Editing a minibinder against a lactose/cellobiose transporter subunit

The binder covers a mostly helical surface of PTS lactose/cellobiose transporter subunit IIA from Bacillota, where hydrophobic side chains lie among histidines and other polar groups. All complexes here are computer models, so structures and binding outcomes alike are predicted rather than measured.

Target sequence: MNIHENAFSIILHSGNARSKTMQALQSAREQQFSEADNLLEEAEKEINVAHKVQTEMIQSNARGEEINLSILLIHAQDHLMTAMLAIDLAKEILLLHKDKVQK

Starting binder, 74 residues: QPLSPRTRRIIRRLPREERREARRAAERLLREAEARGDARASDAYRTVLAVIAAADATGGNPDPLDPDPDRYGP

Structure prediction before any mutation:
């Protein structure tokens, strides 16, 4: 197990998720709601990858494999949490855009 | 955008031994991303390596204009 590989993977997938989330919001502003929905689904898939990497690392440590925490890993966790929040908020913003058009 | 400015700052400030380990990890991840044709991942890991290389050139040695950077530490 390599803690730095896991941290970089979490950072990459969390960053991909955030990028797709911002693209979804742009699509929503342009009333491209099917594309916005697809981009949010892709963002969720990226988050699931990052979360699985983190979960597997934590479970390996709990089984007795020693892992030294690092500031890079802590930073990776920040990326994951903020990307998850961005997705949650973007879903609400998308609903607001859809409601405006319907009305 | 391959890496956020915050991620770049974190990488630059890693202790020297941890930067070496991070470099080896980024090199492995770059090889894997290139092998699968993942241009976005490849660009991100190249950026990690560039940030580490820049930090090694400047951050691995004491700043000669700051004669005792450790005087204010624990």
């Amino acid at each position: 197990m390599n803690i730095h590989e896991n941290a970089f993977s979490i950072i990459l997938h969390s960053g991909n998720a955030r990028s797709k989330t911002m693209q979804a919001l742009q699509s929503a502003r342009e009333q491209q709601f099917s594309e916005a929905d697809n981009l949010l689904e892709e963002a969720e898939k990226e988050i699931n990858v990052a979360h699985k990497v983190q979960t597997e690392m934590i479970q390996s440590n709990a089984r007795g494999e020693e892992i030294n925490l690092s500031i890079l890993l802590i930073h990776a966790q920040d990326h994951l949490m903020t990307a998850m929040l961005a997705i949650d908020l973007a879903k609400e913003i998308l609903l607001l855009h859809k409601d405006k058009v319907q009305k | 955008q391959p890496l956020s400015p915050r991620t770049r700052r974190i990488i630059r400030r890693l202790p020297r031994e941890e930067r070496r380990e991070a470099r080896r990890a980024a090199e492995r991840l770059l090889r894997e991303a290139e092998a699968r044709g993942d241009a976005r991942a490849s660009d991100a890991y190249r950026t990690v390596l560039a940030v580490i290389a820049a930090a090694d050139a400047t951050g691995g040695n004491p700043d000669p204009l700051d004669p005792d950077p450790d005087r204010y530490g624990p």

Each trial edits the binder and is compared with the baseline, the best design up to that point. Residues belong to the binder unless marked as the target's.

1. Does V to I at position 48 make a better binder than the baseline? Prediction: Yes, it binds better. Both side chains rest against target F8 from helix 3, and isoleucine's extra carbon may fill the space beside the ring more fully. The edit joins the baseline.

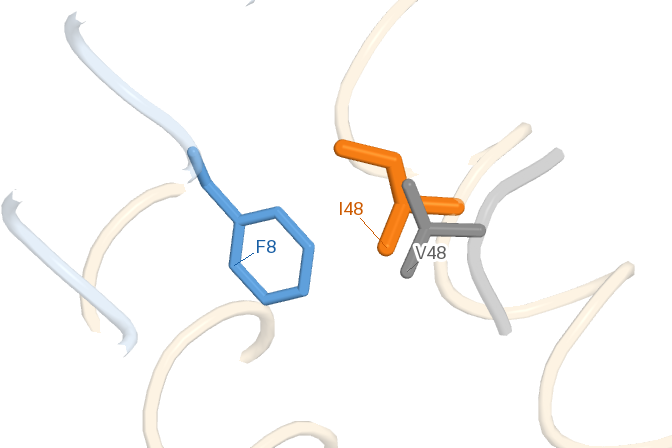
V to I at position 48 beside target F8, with the old side chain gray, the new one orange and target residues blue. Here and below, any dashes link polar atoms that lie close in one sampled model; the text follows the consensus of the predictions, so the two can differ.

2. Is S to N at position 4 positive, negative or null for affinity? Prediction: Null, most likely. This loop residue goes from grazing target H79 to lying against it, while T7 loses contact with target I11. The changes may cancel, and the baseline stays.

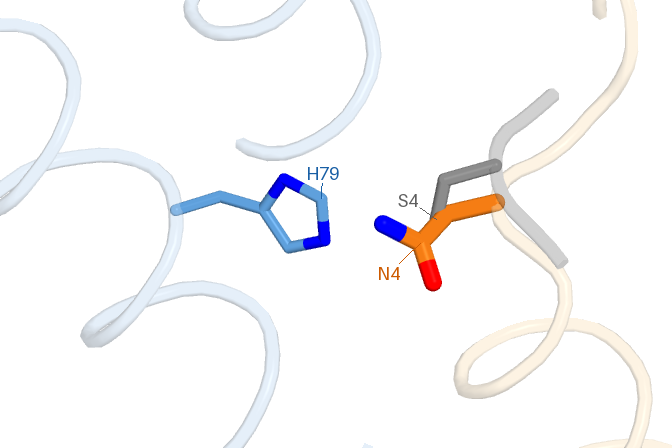
S to N at position 4, with target H79.

3. How is binding affected by R to N at position 40 together with D to V at position 68? Prediction: Positively. On helix 3, asparagine keeps arginine's hydrogen bond to target N16, loses its packing there, and removes a positive charge near target K20. Relief of repulsion is plausible, but neither edit is tested alone, and loop position 68 has no lasting target contact before or after. Both carry forward.

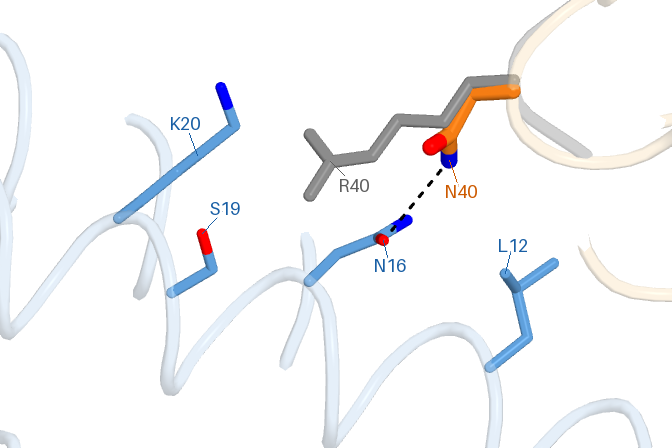
R to N at position 40, with target L12, N16, S19 and K20.

4. How does A to L at position 41 alter the interaction? Prediction: It is diminished. Leucine on helix 3 reaches target L12, which alanine only brushes, and A44 and I48 also gain contact there. However, N40 loses its hydrogen bond to target N16 and Y45 leaves target F8, suggesting that the bulk shifts the helix.

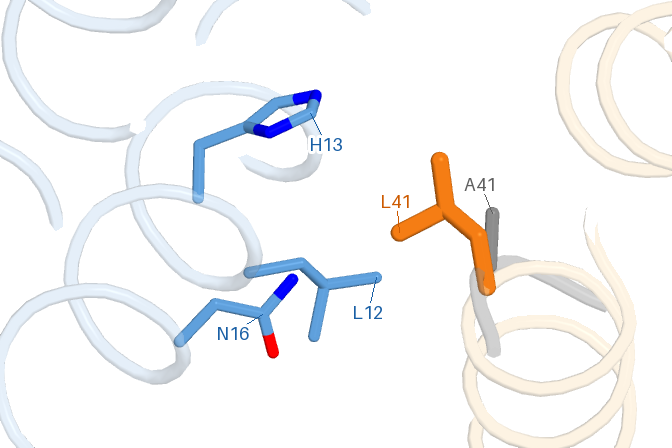
A to L at position 41, with target L12, H13 and N16.

5. With E to L at position 21, is binding tighter or looser than the baseline's? Prediction: Much looser. Leucine on helix 2 lies against target H4, which glutamate only skims. That added contact does not explain so large a loss.

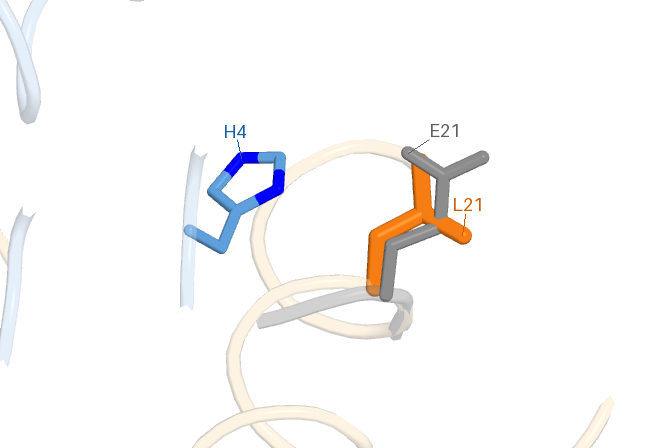
E to L at position 21, with target H4.

6. Does E to Y at position 18 make a better binder? Prediction: No, it binds far worse. Glutamate on helix 2 sits against target H4 and hydrogen-bonds to both it and target S70. The tyrosine variant cannot be placed reliably, so its contacts are unknown, but a bulky ring probably cannot reproduce those bonds.

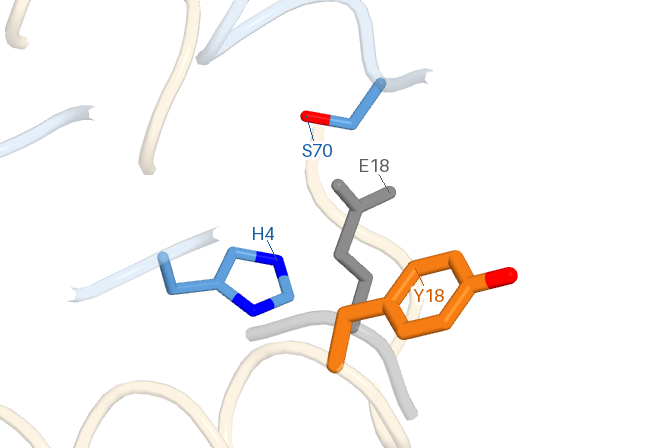
E to Y at position 18, laid onto the earlier design's pose, with target H4 and S70.

7. Is I to E at position 10 positive, negative or null for affinity? Prediction: Negative, most likely. Isoleucine on helix 1 nestles against target I71, L72 and H75, whereas glutamate keeps only the histidine. A charged group seems poorly suited to this hydrophobic patch.

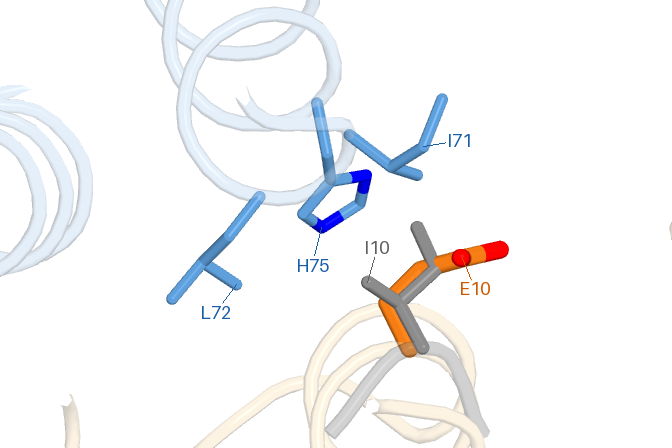
I to E at position 10, with target I71, L72 and H75.

8. How is binding affected by I to L at position 10 together with A to G at position 22? Prediction: Very negatively. Leucine retains target I71, L72 and H75. Glycine on helix 2 nearly loses alanine's contacts with target H4 and F8, and E18 loses its hydrogen bond to target H4. Glycine, which also tends to loosen helices, is the likelier cause, though the edits are not separated.

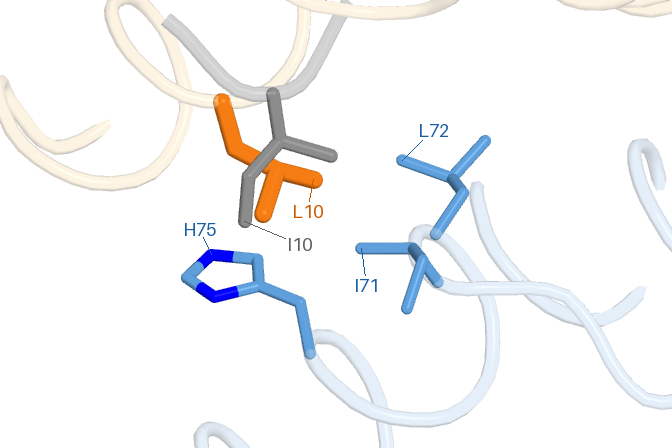
I to L at position 10, with target I71, L72 and H75.

9. How does I to M at position 11 alter the interaction? Prediction: It is greatly diminished. Both residues make only glancing contact with target F8 and L72, so the contacts offer no explanation. Isoleucine's branched shape may help hold helix 1 in place.

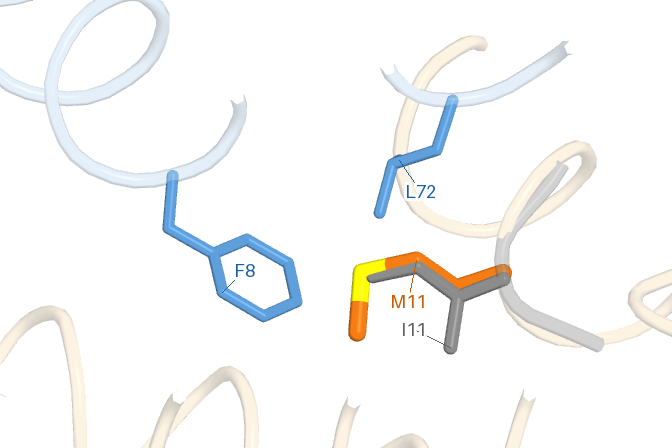
I to M at position 11, with target F8 and L72.

10. With I to A at position 10 and A to V at position 26, is binding tighter or looser? Prediction: Much looser. Alanine at 10 gives up target I71 and L72, keeping only target H75. Valine on helix 2 still meets target F8, but L29 no longer does. Lost hydrophobic cover, crowding or both could be responsible.

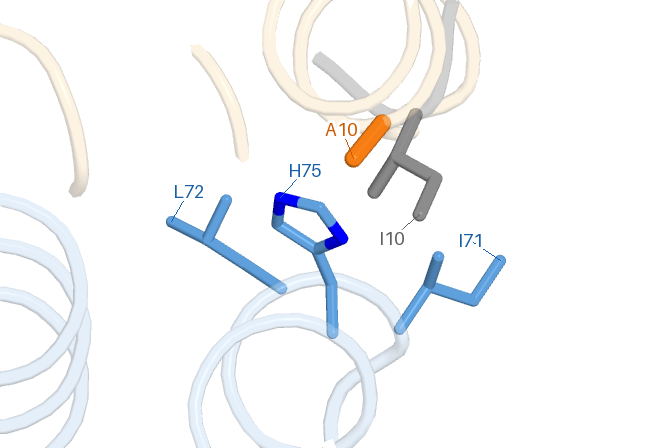
I to A at position 10, with target I71, L72 and H75.

11. Does A to V at position 44 make a better binder? Prediction: Yes, it binds better. Valine on helix 3 settles against target L12, which alanine hardly reaches, and A41 gains contact there too. This modest enlargement appears to fill a hydrophobic gap without disturbing other contacts. The edit joins the baseline.

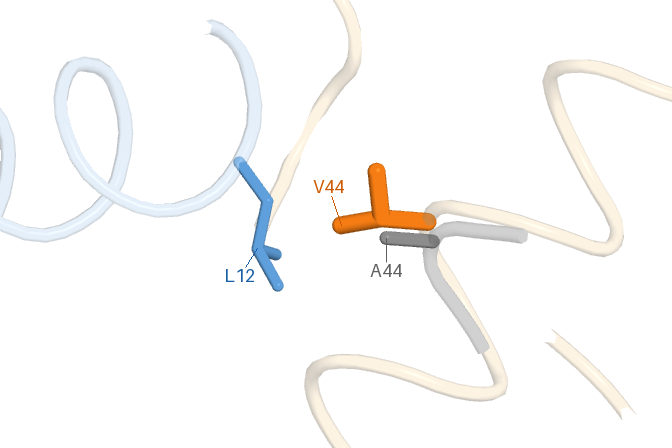
A to V at position 44, with target L12.

12. Is E to L at position 18 positive, negative or null for affinity? Prediction: Strongly negative, most likely. Leucine's side chain cannot hydrogen-bond to target H4 or S70 and only grazes the histidine. E21 picks up a bond to target H4, apparently a poor replacement.

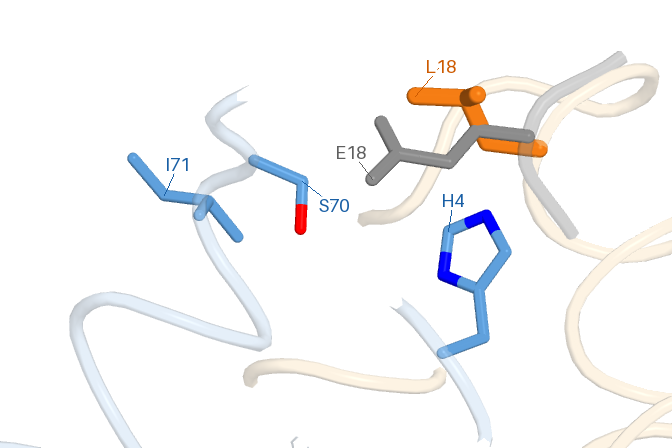
E to L at position 18, with target H4, S70 and I71.

13. How is binding affected by T to L at position 7? Prediction: Negatively. Threonine on helix 1 hydrogen-bonds to target H75 and H79. Leucine stays against target H75 and adds target I11, but that packing seems not to repay the lost bonds.

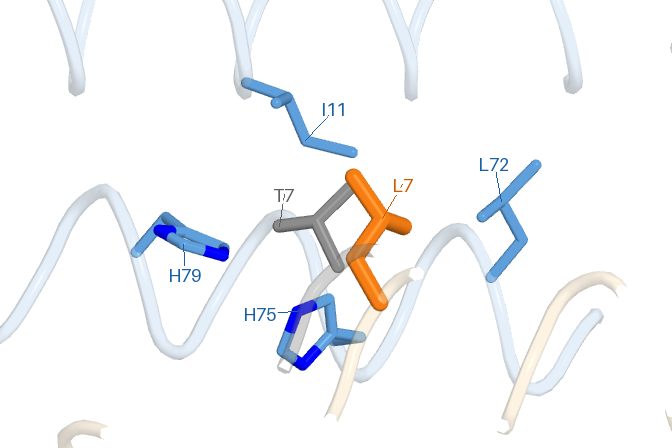
T to L at position 7, with target I11, L72, H75 and H79.

14. How do L to N at position 29 and I to F at position 48 together alter the interaction? Prediction: It is diminished. Asparagine on helix 2 stays against target E5 and hydrogen-bonds to its backbone, but leaves target F8. Phenylalanine keeps target F8 and adds target I11. Meanwhile, E32 comes near the like-charged target E5, and A41 loses target L12. The loss cannot be assigned to either edit.

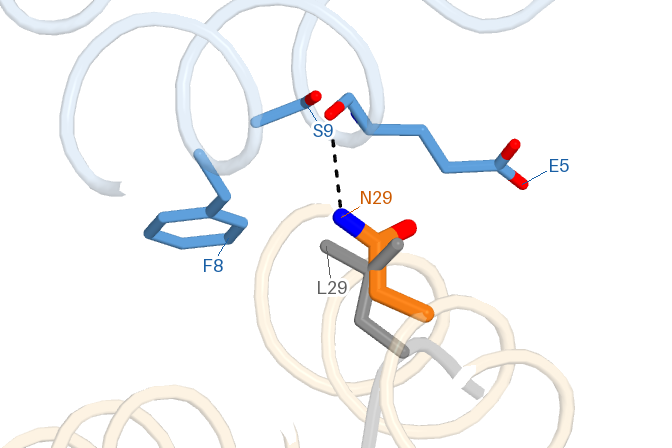
L to N at position 29, with target E5, F8 and S9.

15. With I to V at position 10, is binding tighter or looser? Prediction: Neither; affinity is about the same. Isoleucine contacts target L72 and H75 in the current baseline, and valine reaches both plus target I71. A slightly smaller branched hydrophobe seems sufficient. The baseline stays.

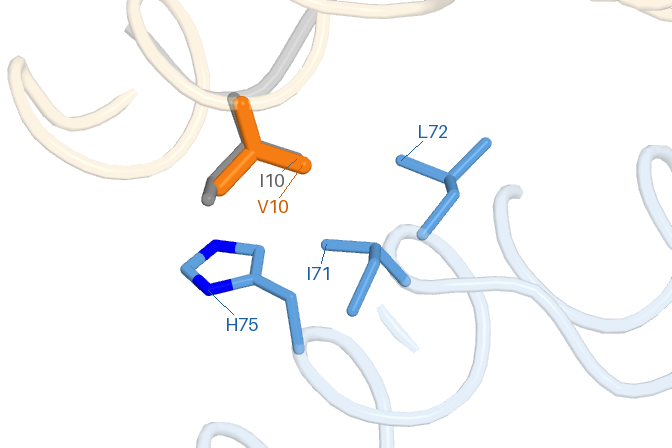
I to V at position 10, with target I71, L72 and H75.

16. Does L to F at position 14 make a better binder? Prediction: No, it binds worse. This loop residue keeps target L72 and gains target H4, but E18 loses its hydrogen bond to target S70. The ring may crowd that polar site.

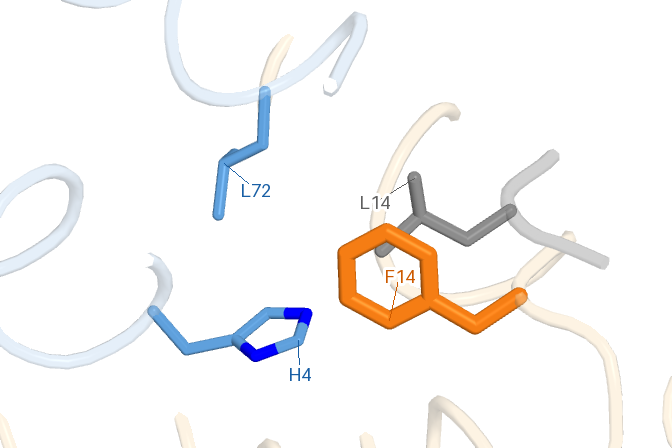
L to F at position 14, with target H4 and L72.

17. Is A to L at position 26 positive, negative or null for affinity? Prediction: Negative, most likely. Both residues touch target F8, but with leucine present, A22 loses target H4. Extra bulk may push helix 2 away, consistent with the earlier variant carrying valine here.

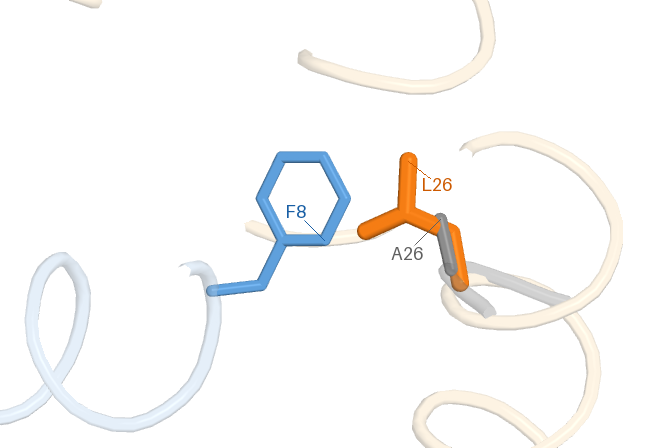
A to L at position 26, with target F8.

18. How is binding affected by E to T at position 18? Prediction: Negatively. Threonine is polar but probably too short, as it loses the hydrogen bonds to target H4 and S70 and scarcely reaches the histidine. E21 bonds to target H4 instead, while A22 loses contact with it.

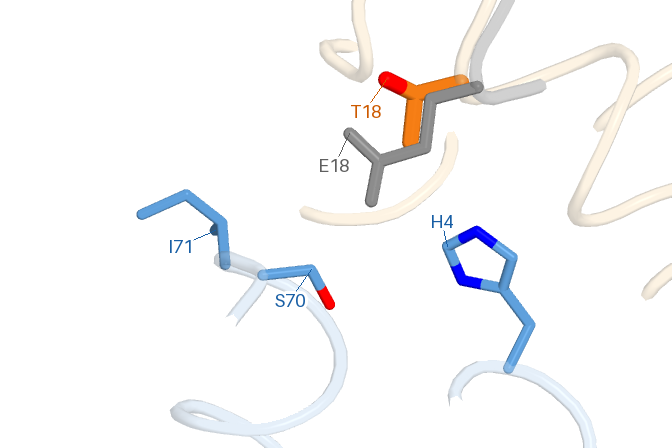
E to T at position 18, with target H4, S70 and I71.

19. How does R to K at position 6 alter the interaction? Prediction: It is essentially unaltered. Both long, positive side chains lie against target H75 from helix 1, so arginine's particular tip seems unnecessary. The baseline stays.

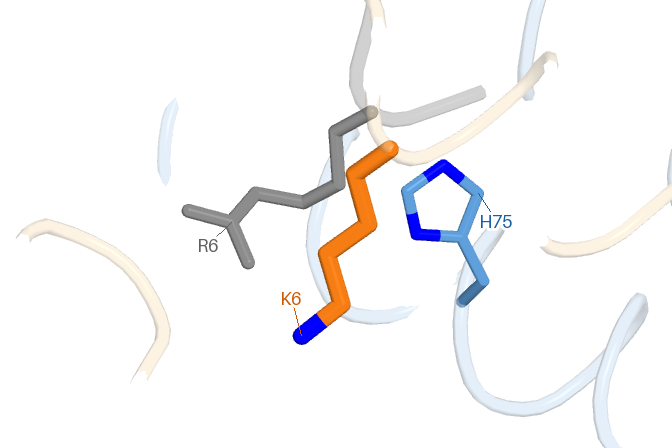
R to K at position 6, with target H75.

The best design comes from trial 11 and carries V to I at position 48, R to N at position 40, D to V at position 68 and A to V at position 44. Its interface is modelled with confidence, and it is predicted to bind far better than the start.

Final binder: QPLSPRTRRIIRRLPREERREARRAAERLLREAEARGDANASDVYRTILAVIAAADATGGNPDPLDPVPDRYGP

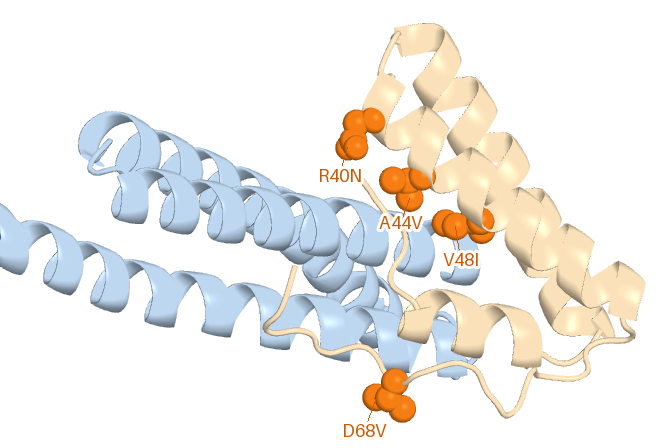
The whole final complex, with the target pale blue, the binder pale orange and side chains that differ from the start as orange spheres.

The predictions favor closely fitted hydrophobic cover around target F8 and L12: alanines at 22, 26 and 41, valine at 44 and isoleucine at 48, with A25, L29 and Y45 also lining this surface. They favor isoleucine or valine at 10 and leucine at 14 against target L72. Keeping I11 and E21 is also favored, though the contacts do not show why.

At the polar sites, the predictions favor glutamate at 18 for target H4 and S70, and threonine at 7 for target H75 and H79. The best model also pairs N40 with target N16 and keeps an untested salt bridge from R28 to target E5. The edits to avoid are those that trade these hydrogen bonds for hydrophobic contact, put a negative charge at 10, or add too much bulk at 14, 26 or 41.